Designing a nanobody against a CARD domain-containing protein

The target, a CARD domain-containing protein from Euacanthomorphacea, or possibly one domain of it: LSCSPGTLNKHFVDKHRTALIQRVSTVPSLLDELLVRGVIKQEGYNTVMAQATSQAMMRELYKGPLNACGSSGKDIFYEILEELEPFLISDLKKL

The starting nanobody: QVQLQESGGGLVQAGDSLRLSCTTSGSIYGIAEGGWFRQAPGEEREFGASITDGGNTYYADSVKGRFTISRDNAKNTVYLQMNSLKAEDTAVYYCAAQVQYSEDDPRVRVYWGQGTQVTVSS

Predicted structure:
């Protein structure tokens, strides 16, 4: 077993950012869980919820709160996605 | 309220077959995608199989050729036929269904069943 320290070992949610922006449909539920788990603050929650479409919400989520939260916050985001979007996550794992 | 009920689990011998059913109850338009995930003791839950409303099917490599997923839209039920079962298939099997509530609203929500135990003794 060898592990090459490549130039980037992106977190799964960053590697698949474009697909997640386009395909996640349960954004309010996702935001509720992120707030409860402490990954985002009320201010970030409100900003994302103010966007008009799921895609715009996801873009704002990545631009603001997820950009700030570190890898442990992204791990929690991934766990929430596995519950709310299990088929999407399973599909993306094949890539 | 939408609920999923799995049935068909049990204790069988290696080489046997089982058929799991997952019925979605409640007032819904349909299931956009439905399928099974499984979790063996001490392991992460893993994808098993799924089927879309268009009839496309997807399988984990570990079950391809042995498991067959199907659906009956009139009953809002998804089936998993598990043939040539192995001890490695021992797990709790959870169904998941991506539910659409009305034809005019493309939004979907995923619901999970409570799980059904499948035990394959050698």
């Amino acid at each position: 077993l060898s592990c090459s320290p490549g130039t980037l070992n992106k977190h799964f949610v960053d590697k698949h950012r474009t697909a997640l922006i386009q395909r996640v449909s349960t954004v309010p539920s996702l935001l509720d869980e992120l707030l409860v788990r402490g990954v985002i603050k009320q201010e970030g929650y409100n900003t994302v919820m103010a966007q008009a479409t799921s895609q715009a919400m996801m873009r704002e989520l990545y631009k603001g709160p997820l950009n700030a939260c570190g890898s442990s916050g992204k791990d929690i985001f991934y766990e929430i996605l596995e519950e709310l979007e299990p088929f999407l996550i399973s599909d993306l794992k094949k890539l | 309220q939408v609920q999923l009920q799995e049935s068909g689990g049990g204790l069988v011998q290696a080489g046997d077959s089982l058929r799991l059913s997952c019925t979605t109850s409640g007032s819904i338009y349909g299931i956009a995608e439905g399928g099974w995930f499984r979790q063996a003791p001490g392991e992460e839950r893993e994808f098993g199989a799924s089927i879309t409303d268009g009839g496309n099917t997807y399988y984990a490599d570990s079950v391809k050729g042995r498991f067959t997923i199907s659906r009956d839209n009139a009953k809002n039920t998804v089936y998993l036929q598990m043939n040539s079962l192995k001890a490695e298939d021992t797990a709790v099997y959870y169904c998941a269904a991506q539910v659409q509530y009305s034809e005019d609203d493309p939004r979907v929500r995923v619901y999970w069943g409570q799980g059904t135990q499948v035990t394959v003794s050698s």

The site centers on target residues E83, L84, P86, F87 and S90, with S25, T26 and P28 nearby. In the starting design, binder residues E33, F37, S50 and A96 surround the ring of target F87. Binder F37, V110 and W112 rest against target P86, V110 also meets target L84, and binder F47 lies on target S90. Target E83 forms a salt bridge with binder R45 and, through its backbone, a hydrogen bond with binder W112.

Every edit is in the binder, and residues are numbered sequentially along each chain, not by an antibody scheme. All structures and binding outcomes here are computed predictions that no experiment has tested.

1. What does G to Q at position 35, in CDR1, do to the starting design? The variant is expected to be a much weaker binder. G35 grazes target F87, and with glutamine there the nanobody has no reliable placement on the target. Glycine has no side chain, so a plausible reading is that it leaves room for the target's ring, which glutamine would crowd. The starting design is kept.

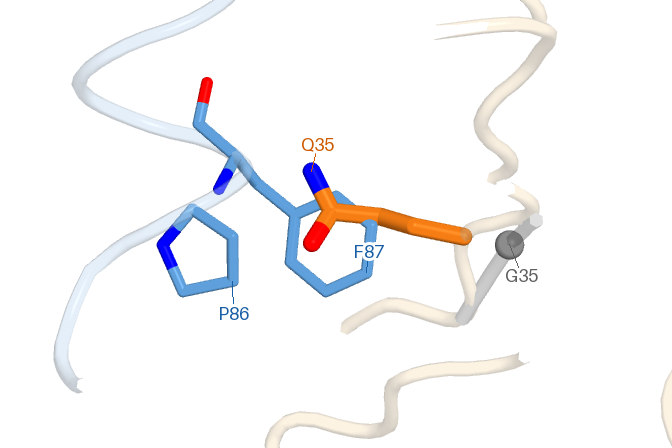
G to Q at position 35, overlaid on the earlier pose, with the old residue in gray, the new one in orange and target P86 and F87 in blue. Here and below, any dashes link polar atoms that lie close in one sampled model; the text counts only contacts that most of the models share.

2. How do R to F at position 107 and V to R at position 108, both in CDR3, fare? Together they give what is expected to be a stronger binder. R107 has no consistent contact, whereas F107 brushes target S25, P28 and S54. R108 keeps valine's light touch on target T26 and adds one on S25. The aromatic ring may suit the nonpolar surface of P28, but the contacts are faint and neither edit is isolated. Both are carried forward in the best design so far.

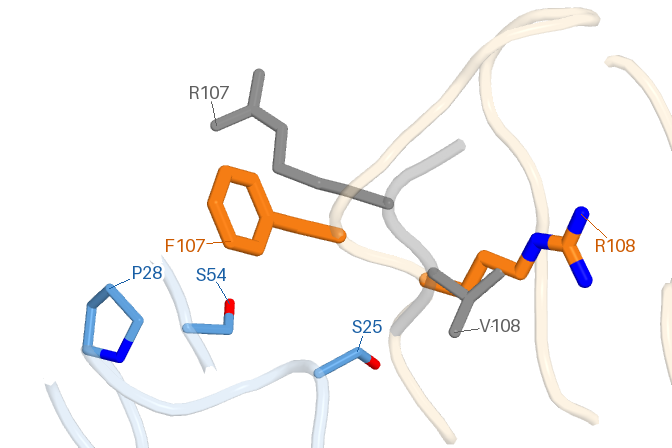
R to F at position 107 and V to R at position 108, with target S25, P28 and S54.

3. What follows from A to P at position 97 with V to A at position 110? A much weaker binder is expected, and both edits are dropped. Beforehand, A97 just reaches target F87 and V110 sits against target L84 and P86; afterward, no dependable bound arrangement emerges. Proline may distort the base of CDR3, and alanine offers less surface to the target, so either could be responsible.

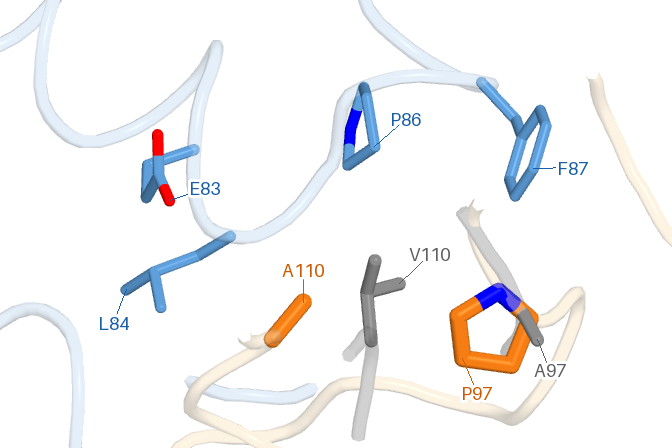
A to P at position 97 and V to A at position 110, overlaid on the earlier pose, with target E83, L84, P86 and F87.

4. What about G to F at position 34 and P to G at position 106? This variant is expected to be a weaker binder and is set aside. F34 touches target F87 only lightly, as glycine does, while G106 loses proline's faint contact with target S25. Binder R108 gains hydrogen bonds to target R23 and S25, but binder E44 comes close to the similarly charged target E82. That repulsion or a floppier CDR3 may outweigh the gains.

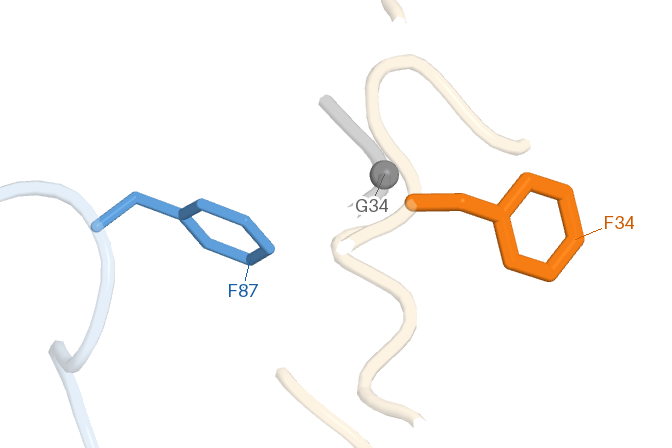
G to F at position 34, with target F87.

5. How does the design respond to P to M at position 106 and R to I at position 108? It is expected to become a weaker binder, so neither edit stays. M106 lacks proline's glancing contact with target S25, and I108 also loses S25 while still brushing target T26. A looser hold on this target loop is a possible cause, though such small contacts are thin evidence.

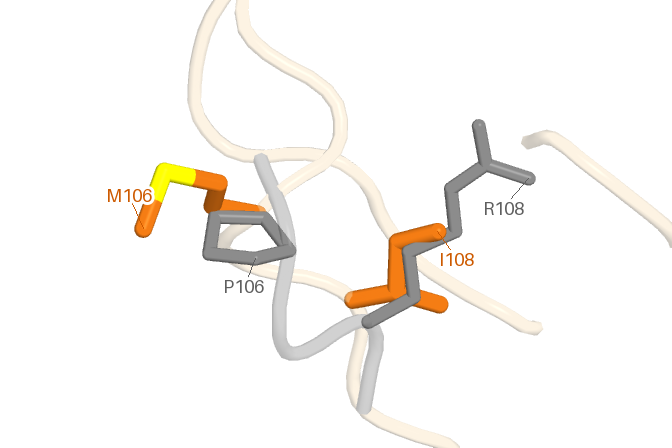
P to M at position 106 and R to I at position 108, with no target residue close enough to draw.

6. What does P to Y at position 106 do alone? Expected binding is about the same, and the best design so far stands. Tyrosine skims target S25 just as proline does. Since such different side chains give similar results, this position probably contributes little to the interface.

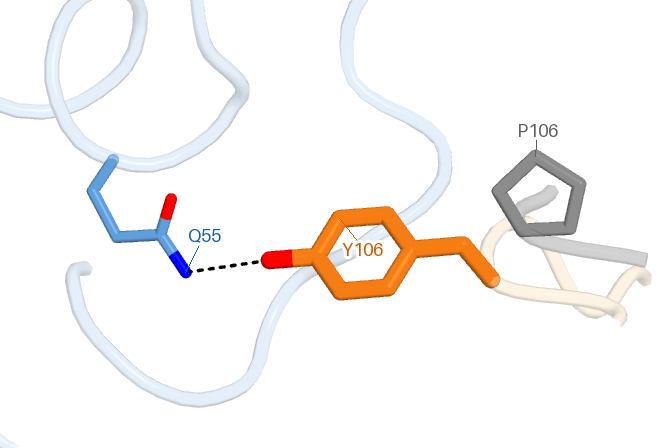
P to Y at position 106, with target Q55.

7. Where do G to S at position 35 and R to P at position 108 lead? The result is expected to be a much weaker binder and is discarded. G35 lightly contacts target F87, and R108 target S25 and T26, but the variant cannot be placed with confidence. Even serine may be too large beside F87, or proline may force an unsuitable bend in CDR3.

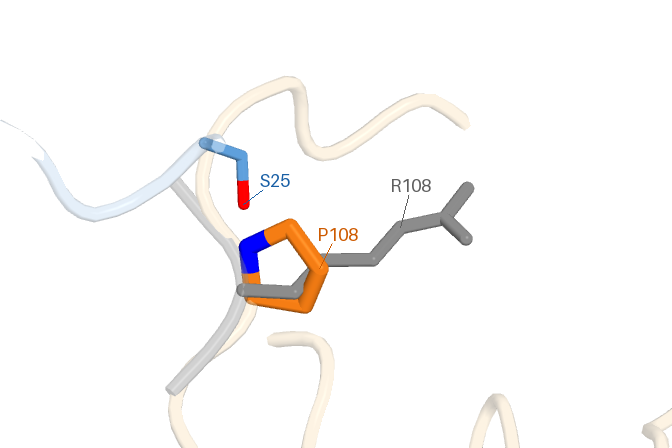
R to P at position 108, overlaid on the earlier pose, with target S25.

8. What comes of A to I at position 96 with F to S at position 107? The pair is expected to make a weaker binder and is not kept. I96 lies against target F87 as alanine does, and binder F47 now joins it there. S107, however, loses the ring's light contacts with target S25, P28 and S54. That loss is a reasonable suspect, although a cost from the bulkier isoleucine cannot be excluded.

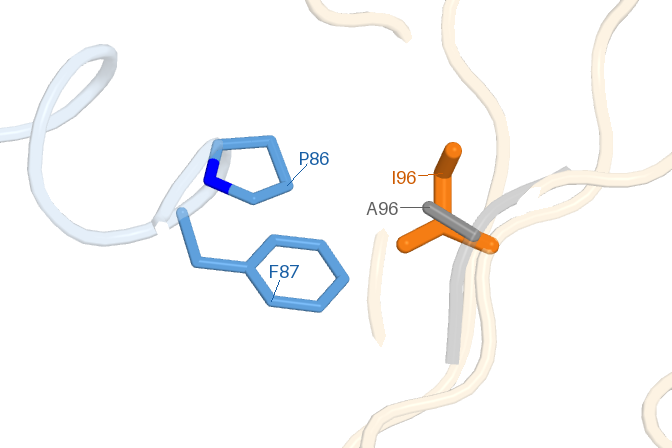
A to I at position 96, with target P86 and F87.

9. What does G to Q at position 35 do now that binder F107 and R108 are present? Again the variant is expected to be a much weaker binder, and glycine stays. Its slight contact with target F87 gives way to a complex with no trustworthy arrangement. The CDR3 edits evidently cannot offset what looks like crowding at the center of the site.

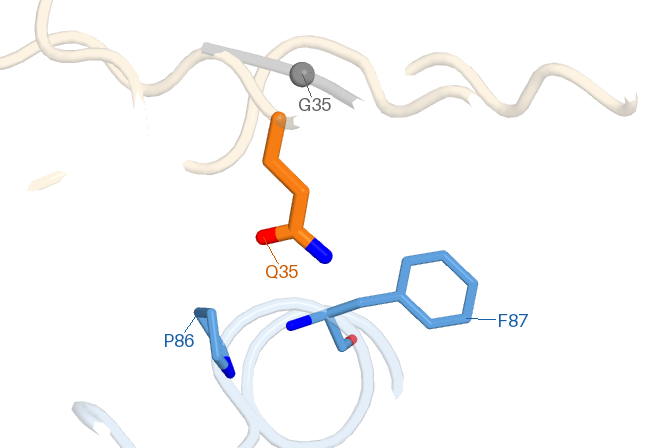
G to Q at position 35, with target P86 and F87.

10. How do G to R at position 35 and A to P at position 97 turn out? The expectation is a much weaker binder, so both are dropped. The original residues each graze target F87, and the variant has no convincing bound position. A long, charged side chain seems ill suited beside that nonpolar ring, while proline removes a backbone hydrogen-bond donor. Their effects cannot be separated here.

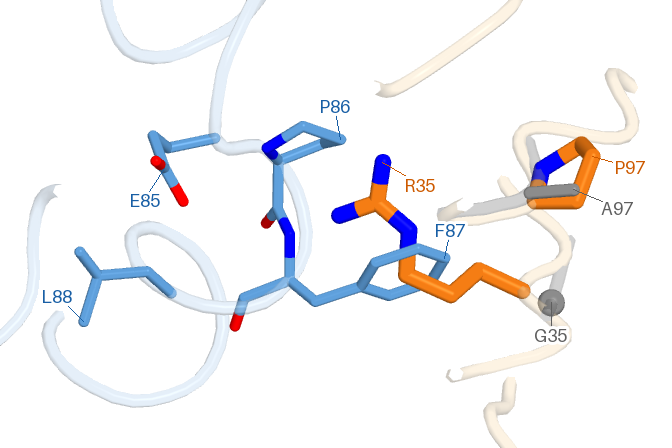
G to R at position 35 and A to P at position 97, overlaid on the earlier pose, with target E85, P86, F87 and L88.

11. What happens with E to N at position 33 and S to E at position 50, in CDR1 and CDR2? This variant is expected to be a much weaker binder and is left behind. Both positions still press against target F87, but the nanobody shifts. Binder F47 gains contact with F87 and the backbone of binder P106 bonds to target T26, while target E83 loses both its salt bridge to R45 and its backbone hydrogen bond to W112. The new contacts apparently cannot replace that grip on E83.

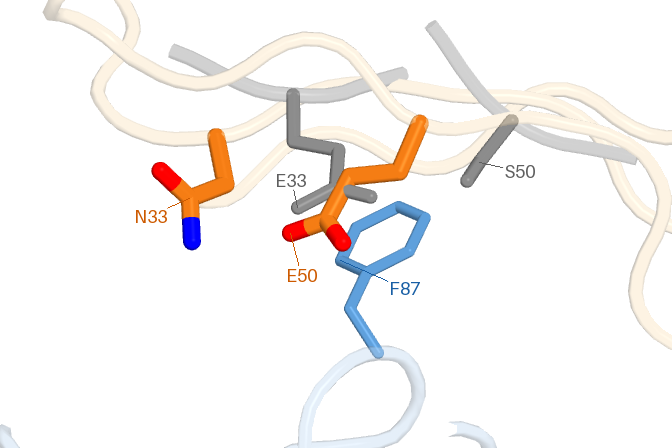
E to N at position 33 and S to E at position 50, with target F87.

12. What is the effect of G to V at position 34 with Y to P at position 58? Little change in binding is expected, and neither edit is adopted. Position 34 still skims target F87, and position 58 target K94. The backbone of binder F107 gains a hydrogen bond to target S29 and binder R109 settles on target T26, but binder E44 approaches target E82. The added contacts and the charge repulsion may roughly cancel.

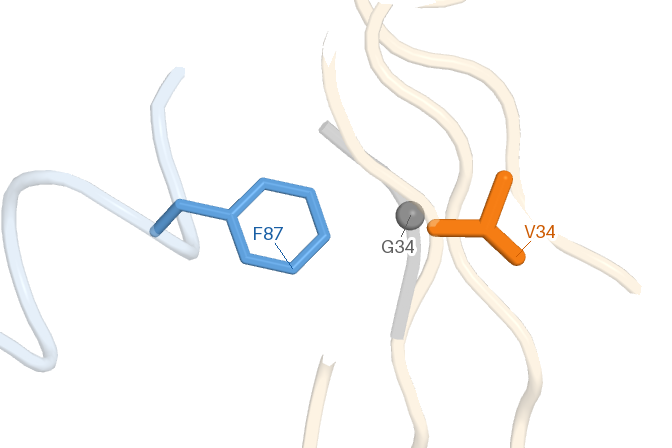
G to V at position 34, with target F87.

13. How about E to K at position 33 and G to V at position 35? A much weaker binder is expected, leaving the best design so far unchanged. E33 rests on target F87 and G35 just reaches it, whereas the variant finds no reliable fit. The charge reversal may contribute, but every variant with a side chain at position 35 has behaved this way, which suggests a lack of space.

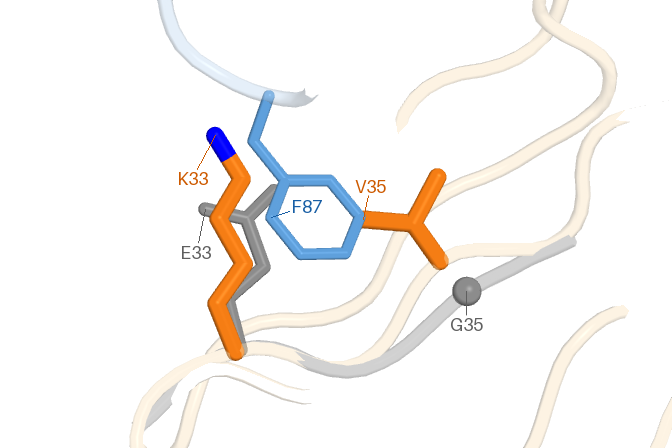
E to K at position 33 and G to V at position 35, overlaid on the earlier pose, with target F87.

14. What do A to Y at position 97 and P to E at position 106 bring? The variant is expected to be about as strong a binder and is not carried forward. Y97 has only the marginal contact with target F87 that alanine has, and E106 loses the touch on target S25. Position 97 seems to accept bulk, perhaps because its side chain points away from the ring. Any trouble with proline there would then come from the backbone.

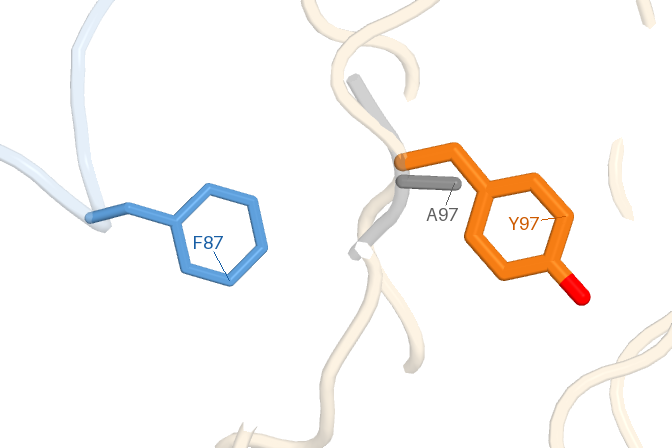
A to Y at position 97, with target F87.

15. Where do G to A at position 34 and Y to F at position 58 take the design? It is expected to be a stronger binder and becomes the best design so far. A34 still only grazes target F87, and F58 loses tyrosine's light contact with target K94, so the local contacts do not explain the gain. Elsewhere, binder Q98 hydrogen-bonds to target S25, binder F107 nestles against target M57, and binder R108 forms a backbone-to-backbone hydrogen bond with S25. One or both edits may indirectly help seat CDR3.

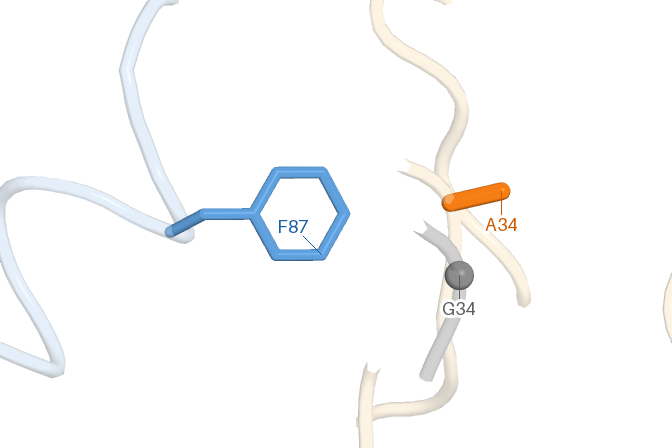
G to A at position 34, with target F87.

16. What results from Y to L at position 101 with F to R at position 107? The variant is expected to be a much weaker binder, and the edits are dropped. Position 101 has no stable target contact either way. F107 lies against target P28 and M57, while arginine keeps only P28. Binder Q98 trades target S25 for E85, the backbone bond from binder R108 to S25 disappears, and so does the salt bridge from binder R45 to target E83. Together with variants 2 and 8, this suggests that the nonpolar patch favors phenylalanine, though position 107 is never edited alone.

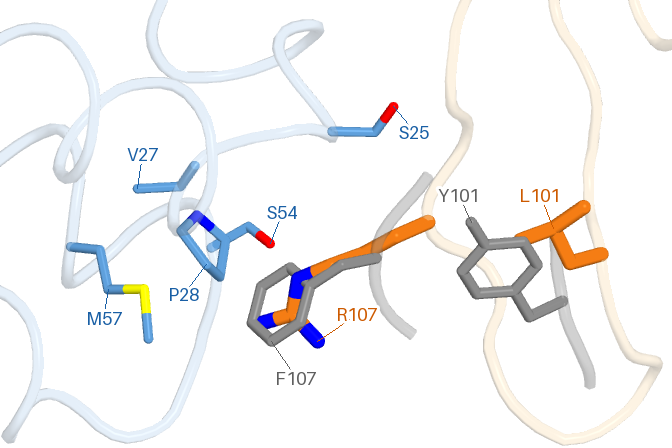
Y to L at position 101 and F to R at position 107, with target S25, V27, P28, S54 and M57.

17. What does V to N at position 110 do? This edit is expected to give a stronger binder and is kept. Asparagine preserves valine's contacts with target L84 and P86 and adds a hydrogen bond to the backbone of target E83. Binder Q98 gives up target S25, instead bonding to target E85 and the L84 backbone and resting against F87. Asparagine probably suits this spot because it is close to valine in size and its amide can pair with exposed backbone.

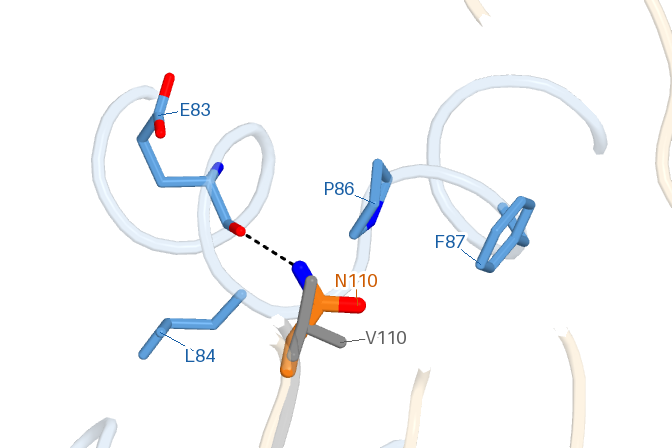
V to N at position 110, with target E83, L84, P86 and F87.

Variant 17 is the best design overall. It carries G to A at position 34, Y to F at position 58, R to F at position 107, V to R at position 108 and V to N at position 110. It is expected to be a much stronger binder than the starting nanobody, and its interface is predicted with confidence.

The final sequence: QVQLQESGGGLVQAGDSLRLSCTTSGSIYGIAEAGWFRQAPGEEREFGASITDGGNTFYADSVKGRFTISRDNAKNTVYLQMNSLKAEDTAVYYCAAQVQYSEDDPFRRNYWGQGTQVTVSS

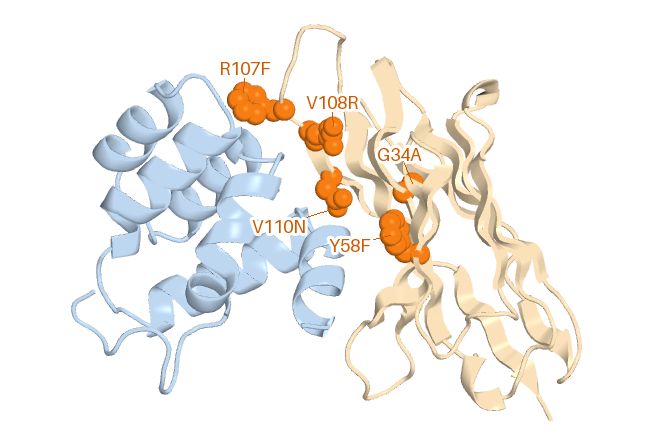
The whole final complex, with the target in pale blue, the binder in pale orange and the side chains that differ from the start as orange spheres.

The predictions favor a binder that encloses target P86 and F87 while holding target E83. Binder E33, F37, S50, A96 and Q98 surround the F87 ring, with glycine at position 35 apparently leaving it room, and aromatic F47 covers target S90. The hold on E83 comes from a positive charge at binder position 45, tryptophan at 112 and asparagine at 110, the only retained edit whose predicted benefit is isolated.

At the neighboring patch, the predictions favor phenylalanine at binder position 107 against target P28 and M57, with the backbone of binder R108 bonded to target S25. Alanine at binder position 34 and phenylalanine at 58 are favored as a pair, and position 106 appears fairly tolerant. The clearest thing to avoid is a side chain at position 35. Paired edits also argue, less directly, against proline at 97 or 108, serine or arginine at 107, alanine at 110, and changes at 33 and 50 that shift the nanobody off target E83.